Designing a minibinder for a fungal Arf GTPase-activating protein

A tryptophan on a strand marks this site on a fungal Arf GTPase-activating protein, with hydrophobic side chains nearby and lysines along one flank. Our binder is a helical protein of 67 residues. Every structure and outcome here comes from computation, and none from experiment.

Target sequence: MSNKELTKQEITDVFKKLKAARRENKACFDCGAKNPTWSSVTFGVYLCLDCSAVHRNMGVHITFESNRSVVLDSWTVDQLRIMKVSGNANAAEWFRAHGTGNYKDAKAKYTSSAGVKYRVRIKRLCVGVS

Starting binder: MTKAQKKLAKILRKRAKKGGMTEKEFQVALKELMKLAQNYSLEQVEETFNYQLESHMEDLAEEELNQ

The predicted pose of the binder on its target:
């Protein structure tokens, strides 16, 4: 069942694997702070607490609550698939390729045409990963 | 910080030093943890720090093996 919630140990194991596969996931996507423990599921990126709070205040509107702690919150398989198909490296390349890699205003970056296209893209990719 | 938060911080600081965090790195983490403590239990704060520390130790081990 793709929407079943995982145990805490299963969640920890998944994030250890995702971090081991891609070093970029070891730093906050927005500010570079080491060892982020928060995330945006909307964009599939890892964030420190402060940058996660910025995302929460942007009013990002999708069907899922996006800001989750990789340590403290529960996770469904579908949410973890988004983190697998995205990740900081893929997101960074996307925004760079679409002329938004150097945006300093998080709201401008994530609500831009590039940001909207990216979150649709990663959801589509998750249908192909099962 | 409350008395309980100060007690936890002392414990975590000792773990941080054993795990190879500098004092500056620990102070950055501690500021974030004390913000977290506003809405989460001290057990949850400790869980978050232990995850961060394990990640830090893995990073250091990788750096040593690559040299």
């Amino acid at each position: 069942m793709s929407n079943k919630e995982l145990t805490k140990q299963e969640i920890t194991d998944v994030f250890k694997k995702l971090k081991a596969a891609r070093r970029e996931n070891k730093a906050c996507f927005d500010c570079g702070a080491k060892n982020p423990t928060w995330s945006s599921v909307t964009f599939g990126v890892y964030l420190c607490l402060d940058c996660s709070a910025v995302h929460r205040n942007m009013g990002v509107h999708i069907t899922f609550e996006s800001n989750r702690s990789v340590v403290l919150d529960s996770w469904t398989v579908d949410q973890l698939r988004i983190m697998k198909v995205s990740g900081n490296a893929n997101a960074a390349e996307w925004f760079r390729a679409h002329g938004t890699g150097n945006y300093k205003d998080a709201k401008a970056k994530y609500t831009s045409s590039a940001g909207v296209k990216y979150r649709v893209r990663i959801k589509r990719l998750c249908v192909g990963v099962s | 910080m409350t008395k309980a938060q100060k007690k936890l911080a002392k414990i975590l600081r000792k773990r941080a030093k054993k795990g190879g965090m500098t004092e500056k790195e620990f102070q950055v983490a501690l500021k974030e943890l004390m913000k977290l403590a506003q809405n989460y239990s001290l057990e949850q704060v400790e869980e978050t720090f232990n995850y961060q520390l394990e990640s830090h130790m893995e990073d250091l081990a990788e750096e040593e093996l690559n040299q």

The binder's second helix lies against the target's Trp38 and Leu49, while its third runs past the target's Leu72, Val71, Thr37 and Asn35. All mutations are in the binder. We compare each mutant with the parent sequence, meaning the best design so far.

1. His56, on the third helix, only grazes the target's Asn35. Is His56 to Gln good or bad for binding? Neither, by prediction. Glutamine brushes the same asparagine just as lightly, which suggests that one polar side chain can stand in for another at this edge. We keep the parent sequence.

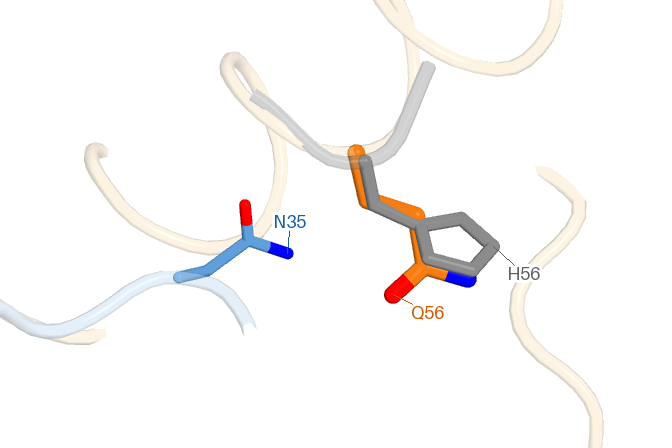
His56 to Gln beside the target's Asn35, with the old side chain gray, the new one orange and target residues blue, as in all close-ups. Each close-up shows one of several predicted models, with close polar atoms joined by dashes; a bond that most other predictions lack is treated as absent in the text.

2. Leu36, on the second helix, rests against the target's Trp38 and Leu49. Is complex formation favoured or disfavoured by Leu36 to Phe? It is predicted to be disfavoured, and the mutant cannot be placed reliably on the target. Both side chains are hydrophobic, so shape is the likely problem: a rigid ring may not fit where a branched leucine does. Leucine stays.

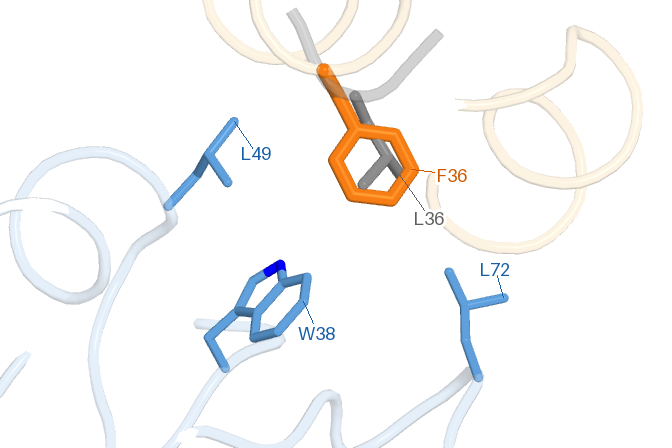
Leu36 to Phe with the target's Trp38, Leu49 and Leu72.

3. On the third helix, Glu54 forms a salt bridge with the target's Lys16, and His56 skims its Asn35. With Glu54 to Tyr and His56 to Asn together, does the binder gain or lose affinity? It loses predicted affinity. Tyr54 leans on Lys16, Asn56 lightly touches the target's Lys34 and Asn35, and farther away the binder's Leu36 parts from the target's Trp38. That lost hydrophobic contact may matter, but we cannot assign it to either mutation. Both are dropped.

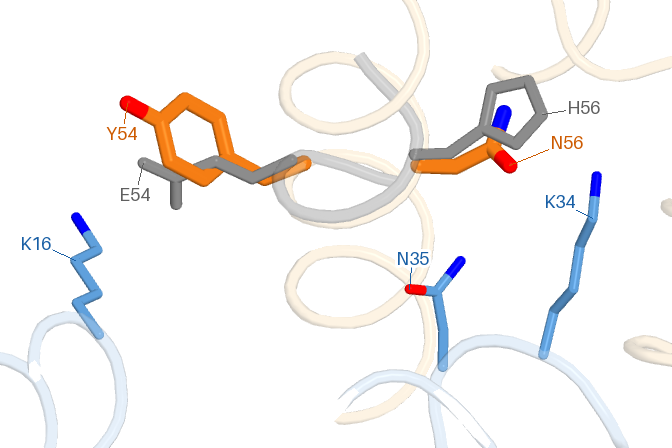
Glu54 to Tyr and His56 to Asn with the target's Lys16, Lys34 and Asn35.

4. On the second helix, Glu32 lies against the target's Leu49 and hydrogen-bonds to its backbone, while Lys35 pairs with the target's Asp50. Could Glu32 to Ile with Lys35 to Phe cost the binder some of its grip? Yes, the predicted grip loosens sharply, and no trustworthy bound structure emerges. Neither new side chain can form a hydrogen bond or a salt bridge, so the helix presumably loses two polar anchors at once. We take neither forward.

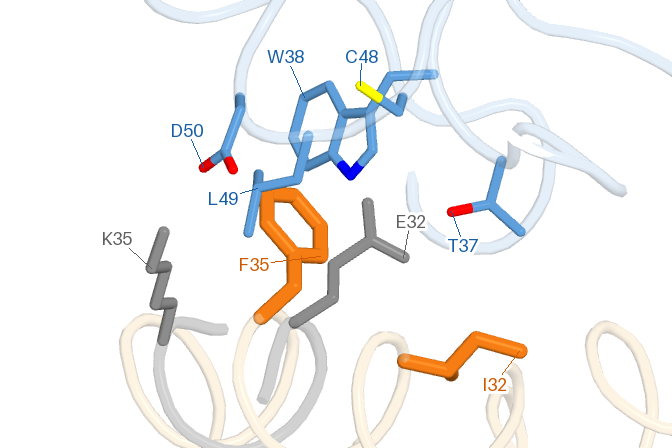
Glu32 to Ile and Lys35 to Phe, laid onto the parent's pose, near the target's Trp38, Leu49 and Asp50.

5. Tyr51, in the middle of the third helix, covers the target's Thr37, Val70 and Val71, whereas Glu58 hardly reaches the target's Lys16. What happens when the binder carries Tyr51 to Arg and Glu58 to Gly? Predicted binding deteriorates badly, and the binder's position becomes uncertain. Arginine puts a charge on a largely hydrophobic patch and glycine tends to destabilize helices, so either could contribute. The parent sequence stands.

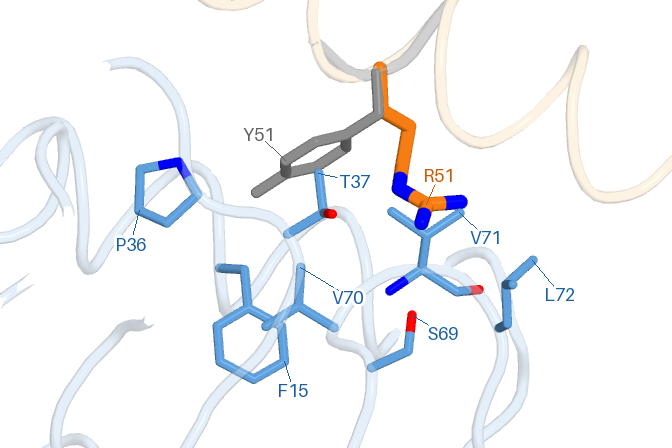
Tyr51 to Arg, laid onto the parent's pose, near the target's Thr37, Val70 and Val71.

6. Gln44, early in the third helix, sits against the target's Leu72. Is Gln44 to Glu good or bad for binding? The prediction is about even. Glutamate has nearly the same shape and keeps the Leu72 contact, so size probably matters more here than charge. With nothing gained, we retain glutamine.

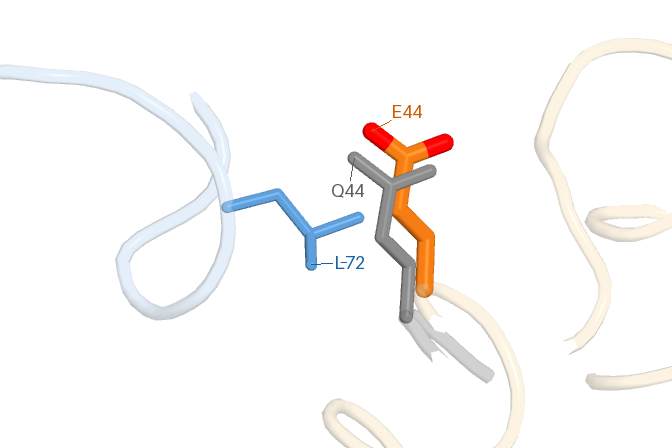
Gln44 to Glu beside the target's Leu72.

7. Recall that Glu32 holds the backbone of the target's Leu49, and that Tyr51 spans its Thr37, Val70 and Val71. Do Glu32 to Ser and Tyr51 to Arg together favour or disfavour the complex? They disfavour it in the model. Ser32 loses the hydrogen bond and scarcely reaches Leu49. Arg51 keeps Val71 and gives up Thr37 and Val70, instead touching and hydrogen-bonding to the target's Thr12. The binder's Asp59 also gains a hydrogen bond to the target's Asn35. Apparently these additions do not repay the losses, and both mutations are discarded.

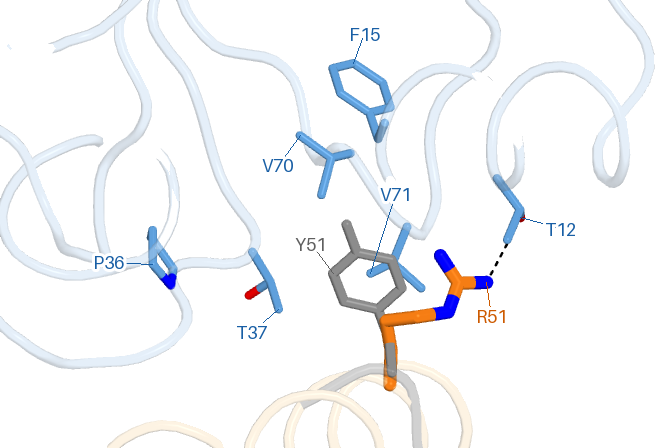
Tyr51 to Arg with the target's Thr12, Thr37, Val70 and Val71.

8. Tyr40, in the loop between the second and third helices, touches the target's Trp38 and Leu72, and Ser55, on the third helix, touches its Asn35. Does a mutant with Tyr40 to His and Ser55 to Asp gain or lose affinity? It gains predicted affinity. His40 keeps only the Trp38 contact. Asp55 stays against Asn35, hydrogen-bonds to it and forms salt bridges with the target's Lys19 and Lys26. The binder's Gln52 and Asp59 also gain hydrogen bonds to Asn35, and Asp59 settles against Lys26, although Glu62 loses its bridge to that lysine. An acid among lysines is an attractive explanation, but neither mutation is tested alone. Both enter the parent sequence.

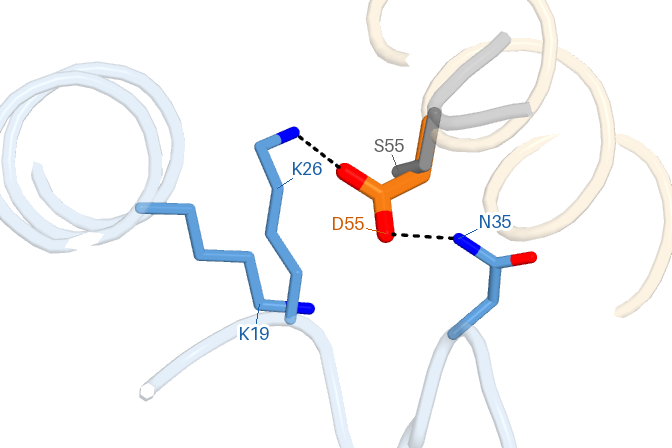
Ser55 to Asp with the target's Lys19, Lys26 and Asn35.

9. The binder's Gln38, on the second helix, has no lasting contact with the target. Could Gln38 to Glu cost any grip? No, the predicted grip stays much as before. Glutamate finds no partner either, so its charge probably has little to act on. We leave the parent sequence alone.

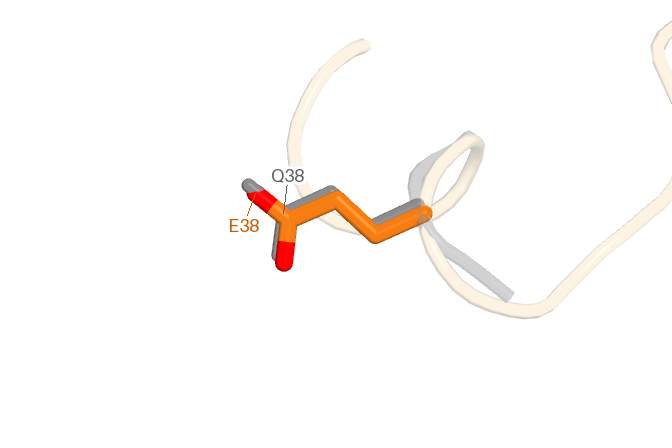
Gln38 to Glu, with no target residue close enough to draw.

10. Glu32 still lies on the target's Leu49 and bonds to its backbone. What happens to binding with Glu32 to Ile alone? It is expected to deteriorate severely, with no dependable placement of the binder. A hydrophobic residue might seem a natural neighbour for leucine, but isoleucine cannot supply the backbone hydrogen bond, which is the likely loss. This mutation could account for the fourth mutant's result by itself, so the importance of the binder's Lys35 remains open. Glutamate stays.

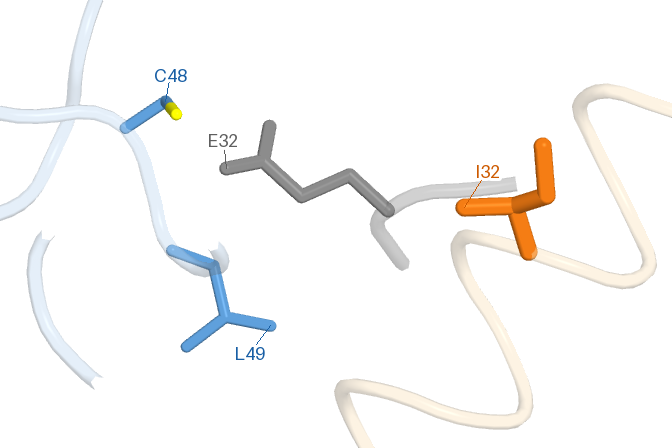
Glu32 to Ile, laid onto the parent's pose, beside the target's Cys48 and Leu49.

11. Glu54 has its salt bridge to the target's Lys16. Is the charge reversal Glu54 to Lys good or bad for binding? Good, according to the prediction. Lys54 makes no persistent target contact. At the target's Lys26, the binder's Glu62 regains its salt bridge, Asp55 loses its own, and Asp59 no longer rests against the side chain. These contacts do not explain the gain. They do suggest that the Lys16 bridge is dispensable, so its loss alone is unlikely to explain the third mutant. Lys54 joins the parent sequence.

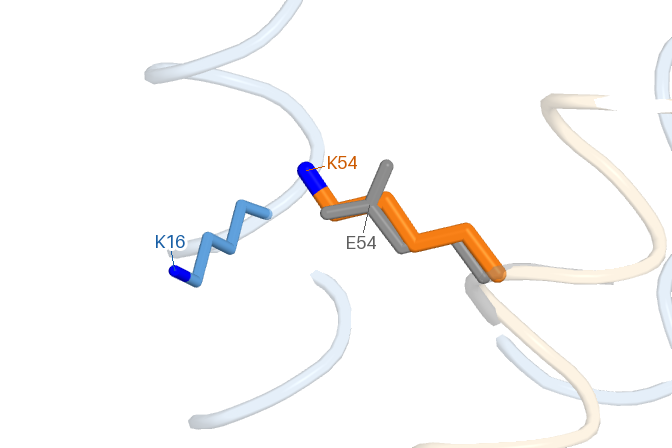
Glu54 to Lys near the target's Lys16.

12. Tyr51 still covers the target's Thr37, Val70 and Val71, and Glu58 makes glancing contact with its Lys16. Is complex formation favoured or disfavoured by Tyr51 to Ile with Glu58 to Asp? The model disfavours it. Ile51 reaches only Val71, and Asp58 has no stable partner. The binder's Gln52, Asp55 and Asp59 all lose their hydrogen bonds to the target's Asn35. Isoleucine may be too short for the patch, though the second mutation clouds that reading. Neither is kept.

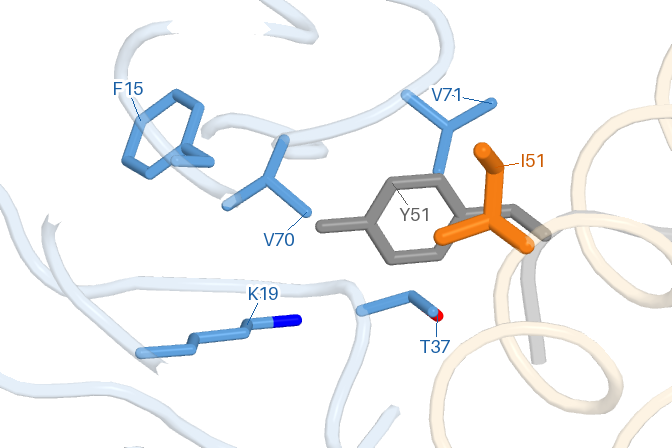
Tyr51 to Ile with the target's Thr37, Val70 and Val71.

13. Now take Tyr51 to Ser by itself, on that same patch of threonine and valines. Does this mutant gain or lose affinity? It loses affinity in the prediction. Ser51 touches only the target's Val71, and the binder's Gln52 and Asp55 lose their hydrogen bonds to the target's Asn35. A hydroxyl alone seems insufficient. We can infer that the broad ring both covers the patch and seats the helix for its neighbours' polar contacts. Tyrosine remains.

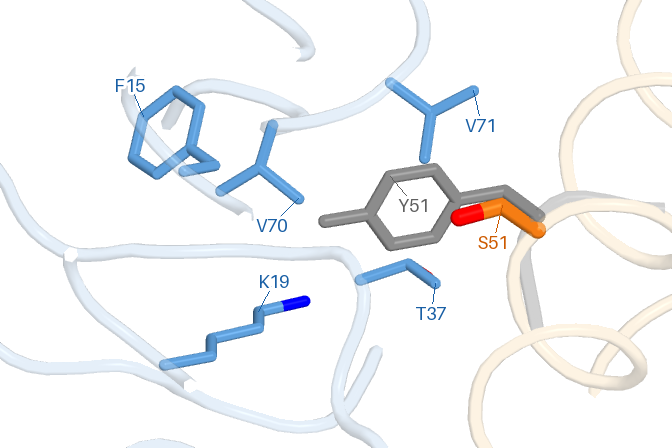
Tyr51 to Ser with the target's Thr37, Val70 and Val71.

14. Gln52, on the third helix, lies against the target's Thr37 and hydrogen-bonds to the backbone of its Asn35. Could Gln52 to Val cost some grip? Yes, the modelled grip loosens. Valine touches Asn35 but makes neither of glutamine's original interactions, and the binder's Tyr51 picks up a hydrogen bond to the target's Lys19. A short, nonpolar side chain probably cannot replace the reach and bonding of the amide, so we keep glutamine.

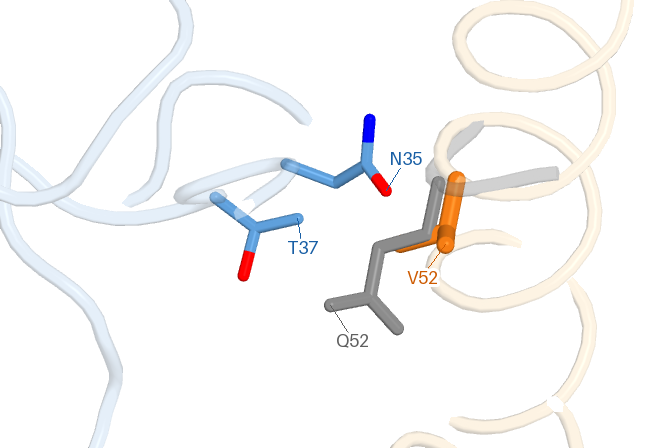
Gln52 to Val with the target's Asn35 and Thr37.

15. Consider again Glu32, at the target's Leu49, and Tyr51, over its Thr37, Val70 and Val71. What happens to binding with Glu32 to Leu and Tyr51 to Lys? It falls steeply in the prediction, leaving no credible bound arrangement. Leucine cannot make the backbone hydrogen bond, and lysine replaces a broad ring with a thin, charged chain. Both fit earlier losses at these positions, but we cannot separate their effects. The parent sequence is unchanged.

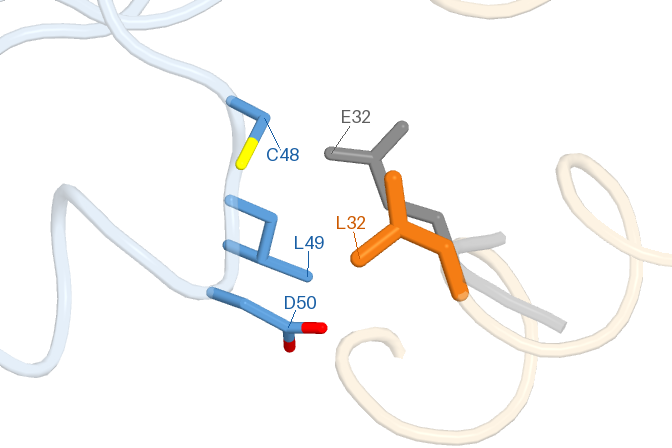
Glu32 to Leu, laid onto the parent's pose, near the target's Cys48, Leu49 and Asp50.

16. Thr48, on the third helix, rests on the target's Thr37. Is Thr48 to Trp good or bad for binding? It is predicted to be very bad, and the binder has no well-defined place on the target. Threonine probably occupies a tight space where an indole ring would force the surfaces apart. Threonine stays.

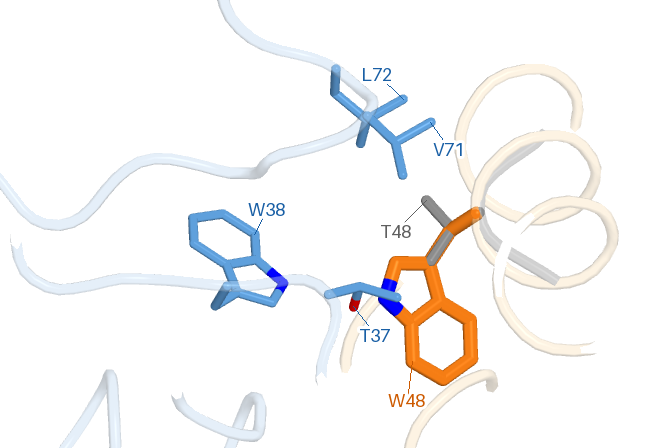
Thr48 to Trp, laid onto the parent's pose, near the target's Thr37, Trp38, Val71 and Leu72.

17. Gln44 still meets the target's Leu72. Is complex formation favoured or disfavoured by Gln44 to Trp? It is strongly disfavoured in the model, which finds no convincing bound structure. Since the similarly sized glutamate is tolerated here, bulk is the likely obstacle, even beside a hydrophobic partner. We keep glutamine.

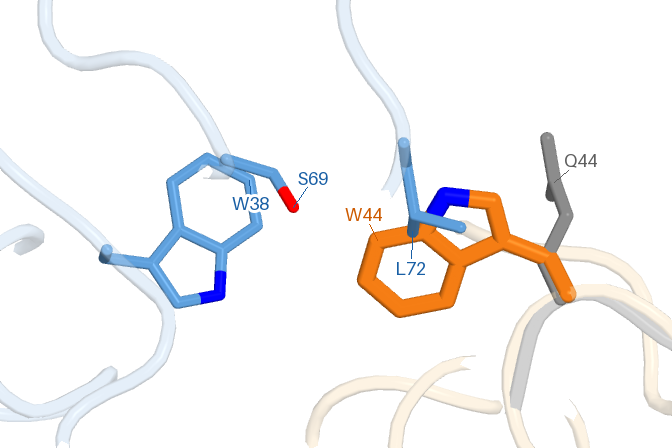
Gln44 to Trp, laid onto the parent's pose, near the target's Trp38, Ser69 and Leu72.

The best design overall is the eleventh mutant, which carries Tyr40 to His, Glu54 to Lys and Ser55 to Asp. It is predicted to bind far better than the starting design, and its interface is modelled with confidence.

Final binder: MTKAQKKLAKILRKRAKKGGMTEKEFQVALKELMKLAQNHSLEQVEETFNYQLKDHMEDLAEEELNQ

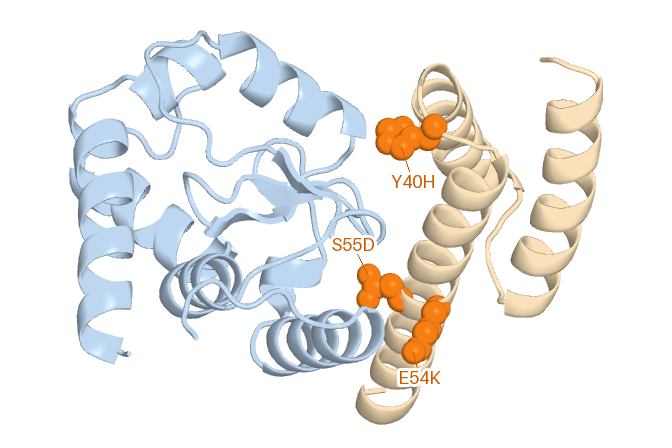
The whole final complex, with the target pale blue, the binder pale orange and the side chains that differ from the start as orange spheres.

So what does this target want from a binder? On the second helix, the predictions favour Glu32, with the reach and polarity to bond to the backbone of the target's Leu49, and Leu36 against the target's Trp38 and Leu49. On the third, they favour the aromatic Tyr51 across the target's Thr37, Val70 and Val71, with modest side chains at positions 44 and 48 beside the target's Leu72 and Thr37.

Farther along, the favoured design is polar and acidic. The binder's Gln52, Asp55 and Asp59 hydrogen-bond to the target's Asn35, while Asp55 pairs with the target's Lys19, and Asp59 and Glu62 with its Lys26. His40, on the target's Trp38, is supported only in combination with Asp55. The binder's Lys35 and Glu47 bridge to the target's Asp50 and Lys8, though neither is tested alone. Not every target lysine needs an acid, since position 54 is predicted to do better as lysine, and positions 38 and 56 tolerate a similar polar residue.

The predictions argue against hydrophobic replacements for the binder's Glu32 or Gln52, against giving up the ring of Tyr51, and against bulky aromatics at positions 36, 44 and 48.